# Side-chain changes in a minibinder against a HicB-like antitoxin protein

The target was the HicB-like antitoxin of toxin-antitoxin system domain-containing protein from Thermodesulfobacteriota.

Target sequence: MQRYYAIFHRGQTKDIPWWVSFPDVPGALTQGHSLDEALDMAADALSAILVCGRKGKDYGEPSTYDEVFAQAKEGERVFPIMPTEKAMAAYRPKKRIDIMMPGDKVDAIDLLVKGVKGLDRSKFITRAVDYYLAEKYPSAVPAE

Starting binder sequence: SKEEREKNKKEDEEVIKILEKMLEAFENYEKTGDVKEMKRLMEKYLNMLVPPSTFVFKRFVRKLIKNGHYQIAYEIAETLREQLKKQVEKQ

A model of the two together, with the target as the first chain:
């Protein structure tokens, strides 16, 4: 995965002190309440467009630091942003499937995900499949 | 291909037109103070944005408007319009 340089624009309030644009990735626009948050949100936005956008149209080869810095105005900052595999995986298209599983296994999954923030039956099964593919069929797993 | 570039150009021009309407809605709000009308128009125009690459923009602009950050939403819309205009000029 390649880095893209982003321009960090100054915000007007404490609540949103930064917002972020990418000259090479028009749709990857974000904001943050702190620099650390803006960096994380920029990586998320970049990751979303790299998955959902069209290569050669919505993103292409990244510009150099100097090319992006030349576009920055006074008080704006330029940072390298890396997409993340976690964010890209989250934006990949999902398919709805209908499967039969032994009821005791479904009950076990439901018990394990109960009360766990951000975890549900589908995410549990996806992680189990990811683990199994990595262990038994590494050639079938995307490198990234 | 020439057909693909022309299709991309038409798509960008349509998004630019929608962004210009959104900028106009913000400017009218600045003059009138009518936040309810501005919010109504912004939701209308955001829903008209179709290309998948605009979904990040739509999500964040909706959040900014919901939380009262209108000036930043304006700047983000203007930035996207400028970026797309550059792409149209290259096509």

Every structure and binding outcome described here was computed, not measured.

## 1. I76M

For this binder, I76M in helix 4 was predicted to help binding greatly. Isoleucine had packed against target W19 and L29, and methionine kept both while also reaching T30. Its longer, unbranched chain probably fitted this surface better. Binder H69 also gained a hydrogen bond to target D15. This design became the baseline.

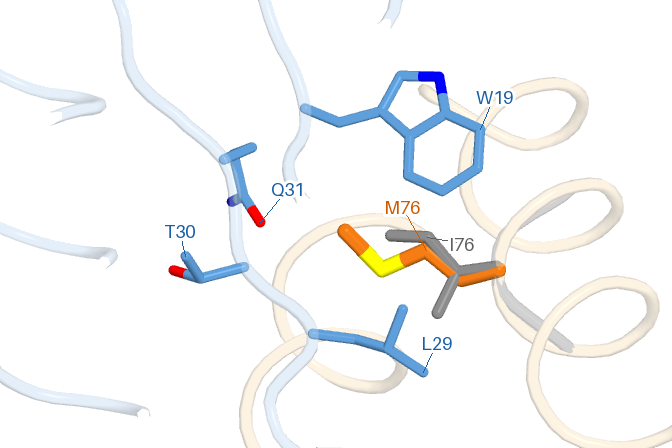
I76M, with the old side chain gray, the new one orange, and target W19, L29, T30 and Q31 blue. Here and below, any dashes link polar atoms that lie close in one sampled model; the text counts only contacts that most of the models share.

## 2. H69E

With H69E, in a binder loop, predicted binding deteriorated relative to the baseline. Histidine had hydrogen-bonded to target D15. Glutamate bonded to target T13 instead and placed its negative charge near D15, so a favorable pairing probably became a repulsive one.

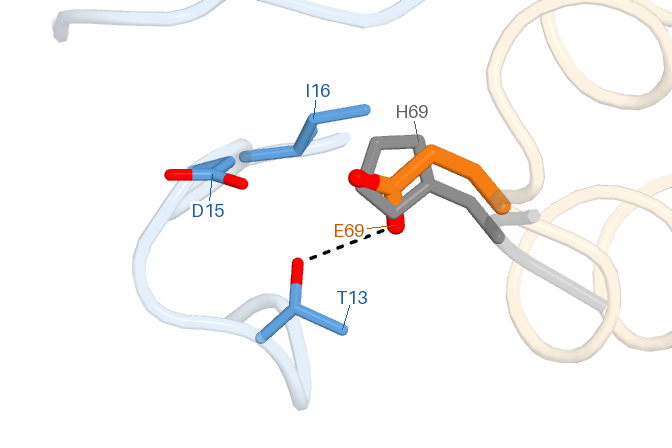
H69E beside target T13, D15 and I16.

## 3. E75Y

E75Y in helix 4 seemed to hurt binding in the prediction. Glutamate had formed hydrogen bonds with target Q12 and W19, whereas tyrosine only rested against them. Ring packing apparently did not make up for the polar interactions.

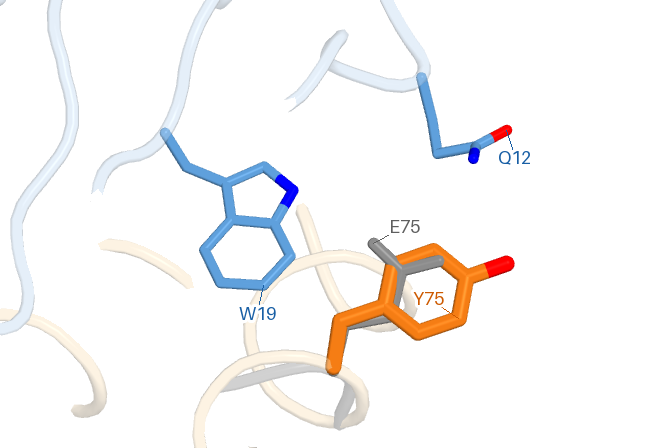
E75Y beside target Q12 and W19.

## 4. M76Y

Against the target, the M76Y design was predicted to perform far worse than the baseline. Tyrosine still touched target W19 and L29 and hydrogen-bonded to the T30 backbone. However, binder F55 lost target A48 and C52, and binder L64 lost target Q31. The rigid ring may have pushed other parts of the interface apart.

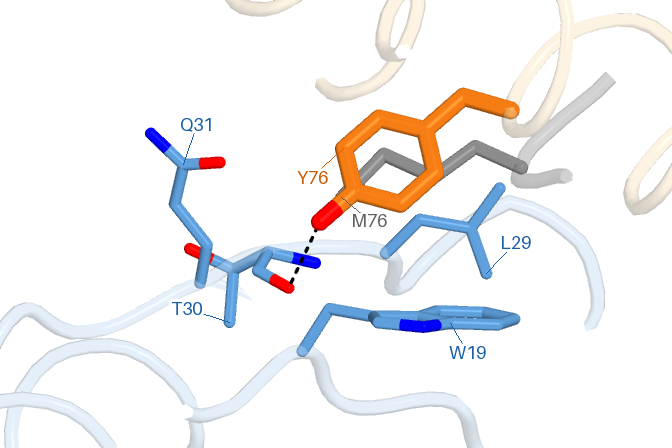
M76Y among target W19, L29, T30 and Q31.

## 5. Q71E

Had the binder's Q71E change been adopted, the target would have been held more weakly, according to the prediction. At this helix 4 position, both glutamine and glutamate only grazed target Q12, so the contacts did not explain the loss.

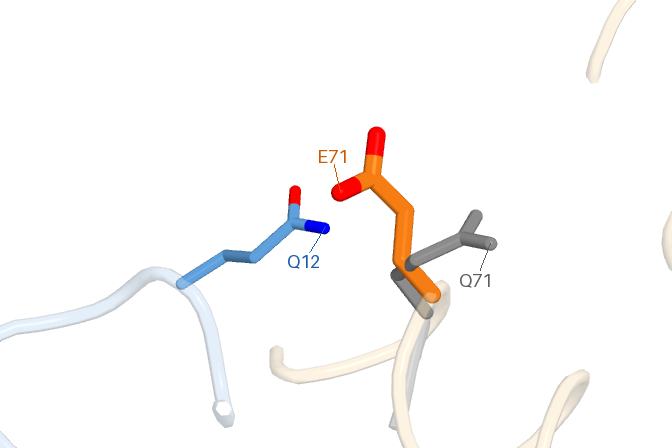
Binder Q71E near target Q12.

## 6. Q83W

For this binder, Q83W in helix 4 was predicted to hinder binding severely. Both side chains lay against target P26, but the hydrogen bond moved from the target backbone at F22 to that at P23. Glutamine's slim amide probably suited this spot better than a bulky indole, even though binder E11 gained a salt bridge to target K57.

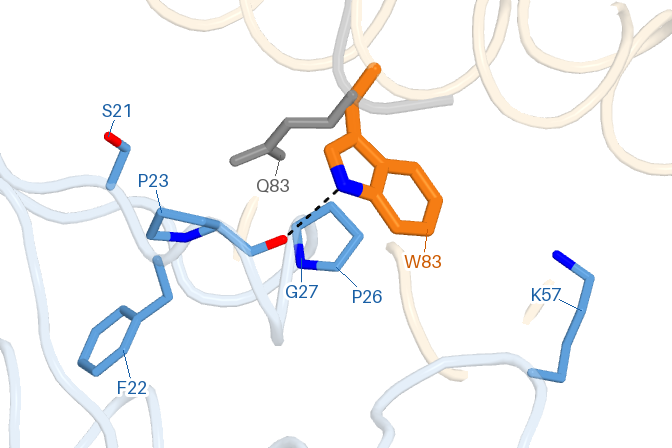
Q83W with nearby target residues, including F22, P23 and P26.

## 7. L64F

With L64F in helix 3, computed binding fell far below the baseline. Phenylalanine kept leucine's contact with target Q31, but binder H69 lost target D15 and binder M76 lost target T30. Making room for the ring may have disturbed these other contacts.

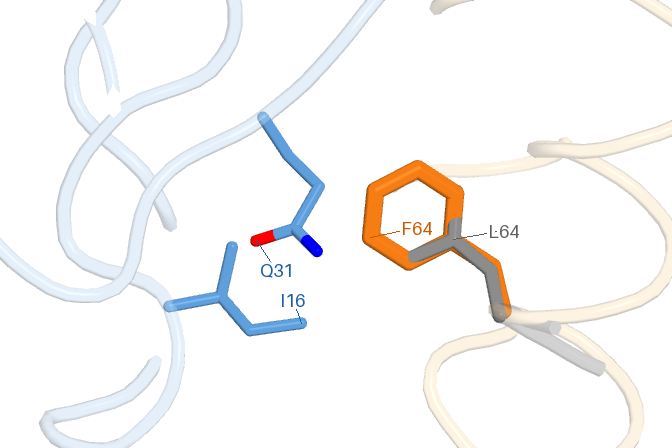
L64F beside target I16 and Q31.

## 8. H69Q

H69Q appeared to hurt modelled binding. Like glutamate, glutamine stayed against target I16 and traded the hydrogen bond with D15 for one with T13. Since a neutral replacement also fared worse, losing histidine's pairing with target D15 was a likelier shared cause than repulsion alone.

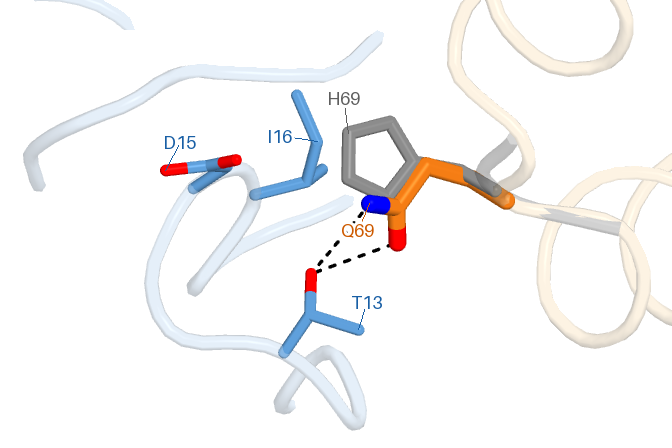
H69Q beside target T13, D15 and I16.

## 9. V56S

The V56S design, changed in helix 3, performed far worse than the baseline in the prediction. Valine had sat against A45 and I49 on a target helix. Serine left them for a hydrogen bond to the target's L29 backbone, and binder F55 lost its packing on target A48, C52 and Y91. A small polar group was probably a poor cover for this hydrophobic patch.

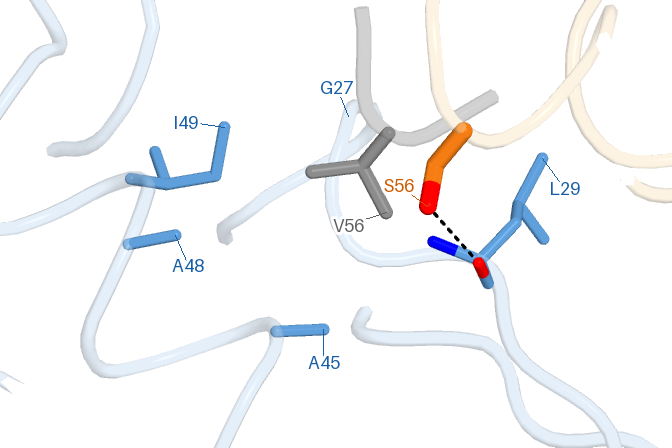
V56S among target G27, L29, A45, A48 and I49.

## 10. Q87N

With Q87N in helix 4, the target was expected to be held about as tightly as before. In the baseline, glutamine only brushed target P26 and K57, and asparagine brushed P26 alone, so there was probably little to lose. The change was not kept.

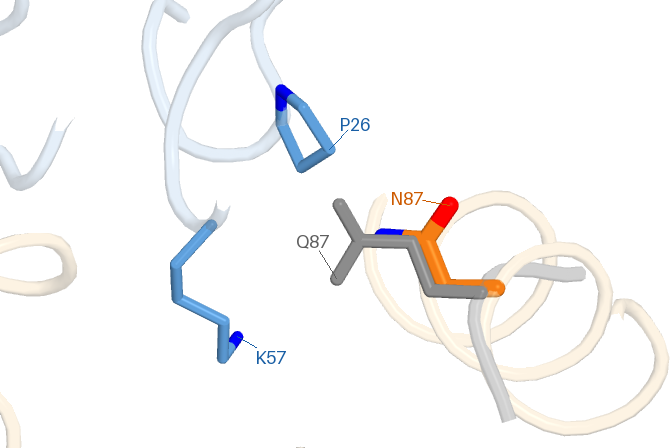
Q87N near target P26 and K57.

## 11. L64V

For this binder, L64V hindered predicted binding. Valine still touched target Q31, but binder F60 no longer did, and binder H69 again lost target D15. With both a larger and a smaller residue faring worse, leucine's shape seemed to keep the surrounding contacts in place.

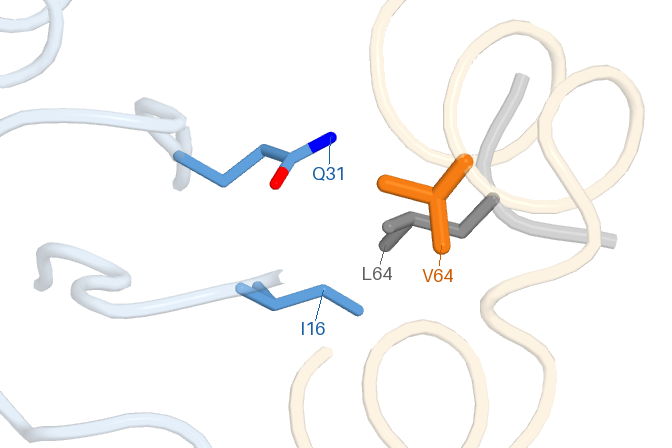
L64V beside target I16 and Q31.

## 12. F57L

With F57L in helix 3, predicted binding deteriorated sharply from the baseline. Phenylalanine had packed against target L29, while leucine found no steady partner. Binder S53 also lost target D58, and binder F55 lost target A48. New contacts at binder P52 and T79 evidently did not compensate, suggesting that the ring helped seat this helix.

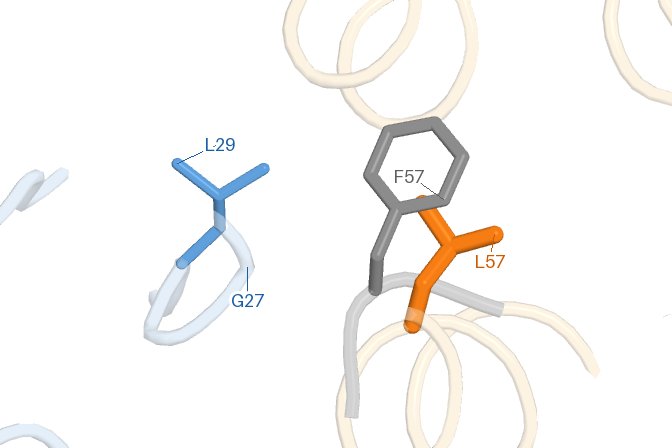
F57L near target G27 and L29.

## 13. L80Y

L80Y in helix 4 seemed to hurt computed binding badly. Leucine had rested on target P26 and L29. With tyrosine, the binder docked differently, and the new side chain met target G27, I49 and D58, hydrogen-bonding to the last. The ring may have been too large for the original arrangement.

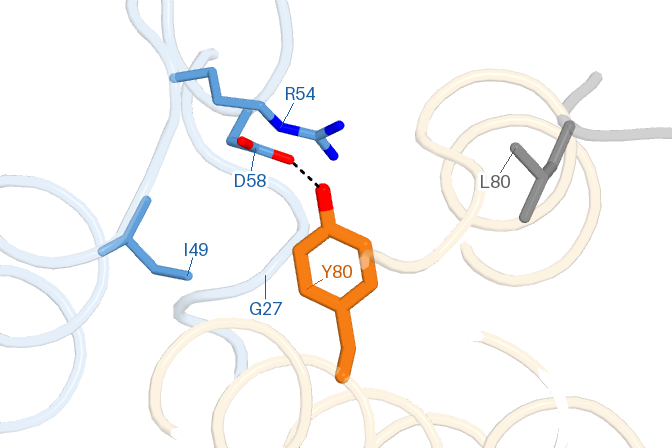
L80Y with target G27, I49, R54 and D58, the old binder laid onto the new pose.

## 14. L80V

Against the target, the L80V design was predicted to perform worse than the baseline. Valine kept target L29 but lost P26, although binder L84 picked up that contact. Leucine appeared long enough to span both target residues without tyrosine's bulk.

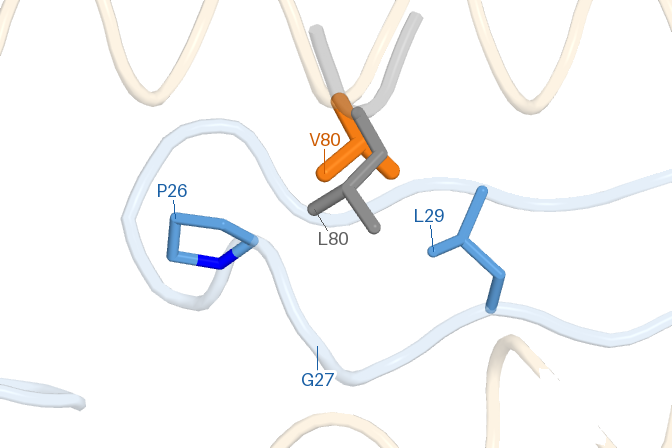
L80V beside target P26, G27 and L29.

## 15. V56L

With V56L, the target was predicted to be held more tightly. Leucine touched target A45 and I49 just as valine had, perhaps covering them more fully. Elsewhere, binder L84 met target P26 and binder K86 hydrogen-bonded to target Q71, while binder M76 lost target L29. Those gains had also appeared with L80V, so they were unlikely to be the whole explanation. This design, carrying I76M and V56L, became the baseline.

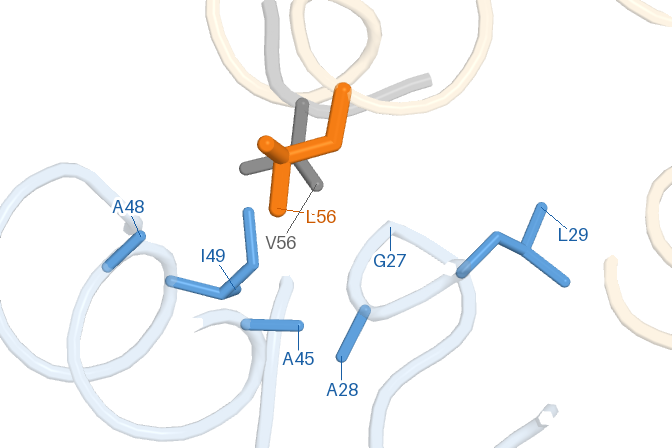
V56L with nearby target residues, including A45, A48 and I49.

## 16. S53R

For this binder, S53R in helix 3 was roughly neutral for predicted binding. Serine had hydrogen-bonded to target D58. Arginine formed a salt bridge there and bonded to the target's K57 backbone, but it also approached the positive charges of target R54 and K57. Attraction and repulsion may have cancelled, and serine was retained.

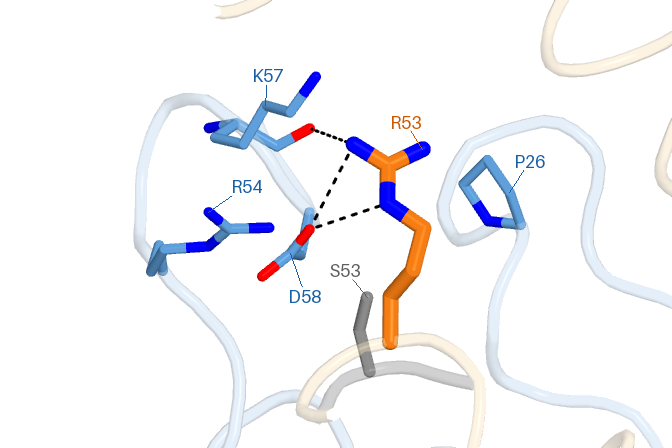
S53R among target P26, R54, K57 and D58.

## 17. F57G

With F57G, modelled binding dropped far below the baseline. Packing against target L29 dwindled to a faint touch and, as with F57L, binder S53 and F55 lost target D58 and A48 respectively. Besides removing the ring, glycine may have loosened the helix.

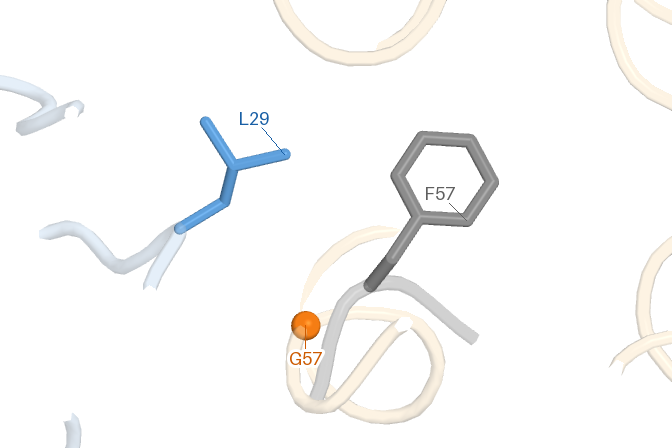
F57G beside target L29.

## 18. F57Y

F57Y seemed to hurt predicted binding greatly. The binder could not be placed reliably on the target, so there were no trustworthy new contacts to explain the result. One possibility was that the added hydroxyl did not fit where phenylalanine had met target L29.

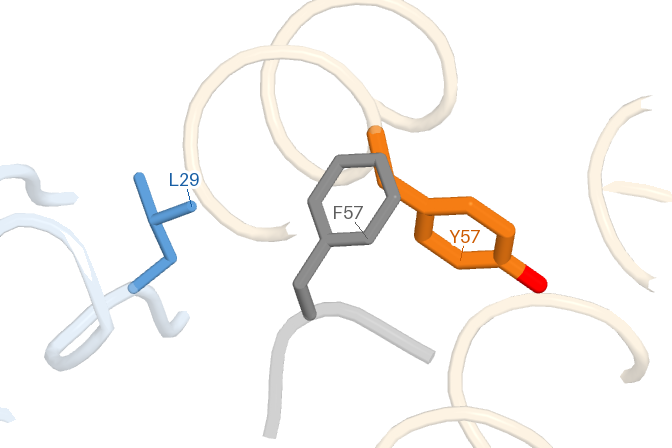
F57Y beside target L29, the variant laid onto the earlier design's pose.

## The best design and what the predictions favored

The best of the series was design 15, which carried V56L and I76M. It was predicted to bind far better than the starting binder, and its interface was modelled with confidence.

Final binder sequence: SKEEREKNKKEDEEVIKILEKMLEAFENYEKTGDVKEMKRLMEKYLNMLVPPSTFLFKRFVRKLIKNGHYQIAYEMAETLREQLKKQVEKQ

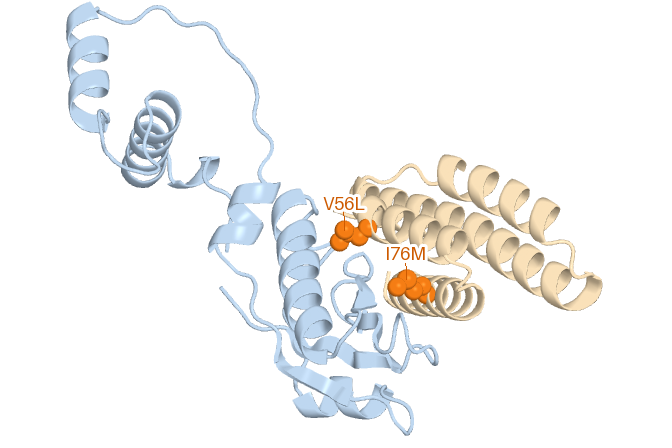
The whole final complex, with the target pale blue, the binder pale orange, and side chains that differ from the start as orange spheres.

The predictions favored closely fitted hydrophobic side chains on binder helices 3 and 4. On helix 3, these were leucine at 56 against target A45 and I49, phenylalanine at 57 against target L29, and leucine at 64 against target Q31. On helix 4, they were methionine at 76 against target W19 and T30, and leucine at 80 across target P26 and L29. Binder F55, F60 and I72 also packed into the interface but were never varied.

Around this core, the predictions favored the binder's histidine at 69 for target D15, glutamine at 83 for the target's F22 backbone, glutamate at 75 beside target W19 and, for unclear reasons, glutamine over glutamate at 71. Binder positions 53 and 87 each tolerated the change tried there.

The changes to avoid, by these predictions, were new aromatic rings at binder positions 64, 75, 76, 80 and 83, smaller side chains at 56, 64 and 80, and every tested replacement of F57, even tyrosine. A new hydrogen bond was generally a poor trade when it came at the cost of established packing.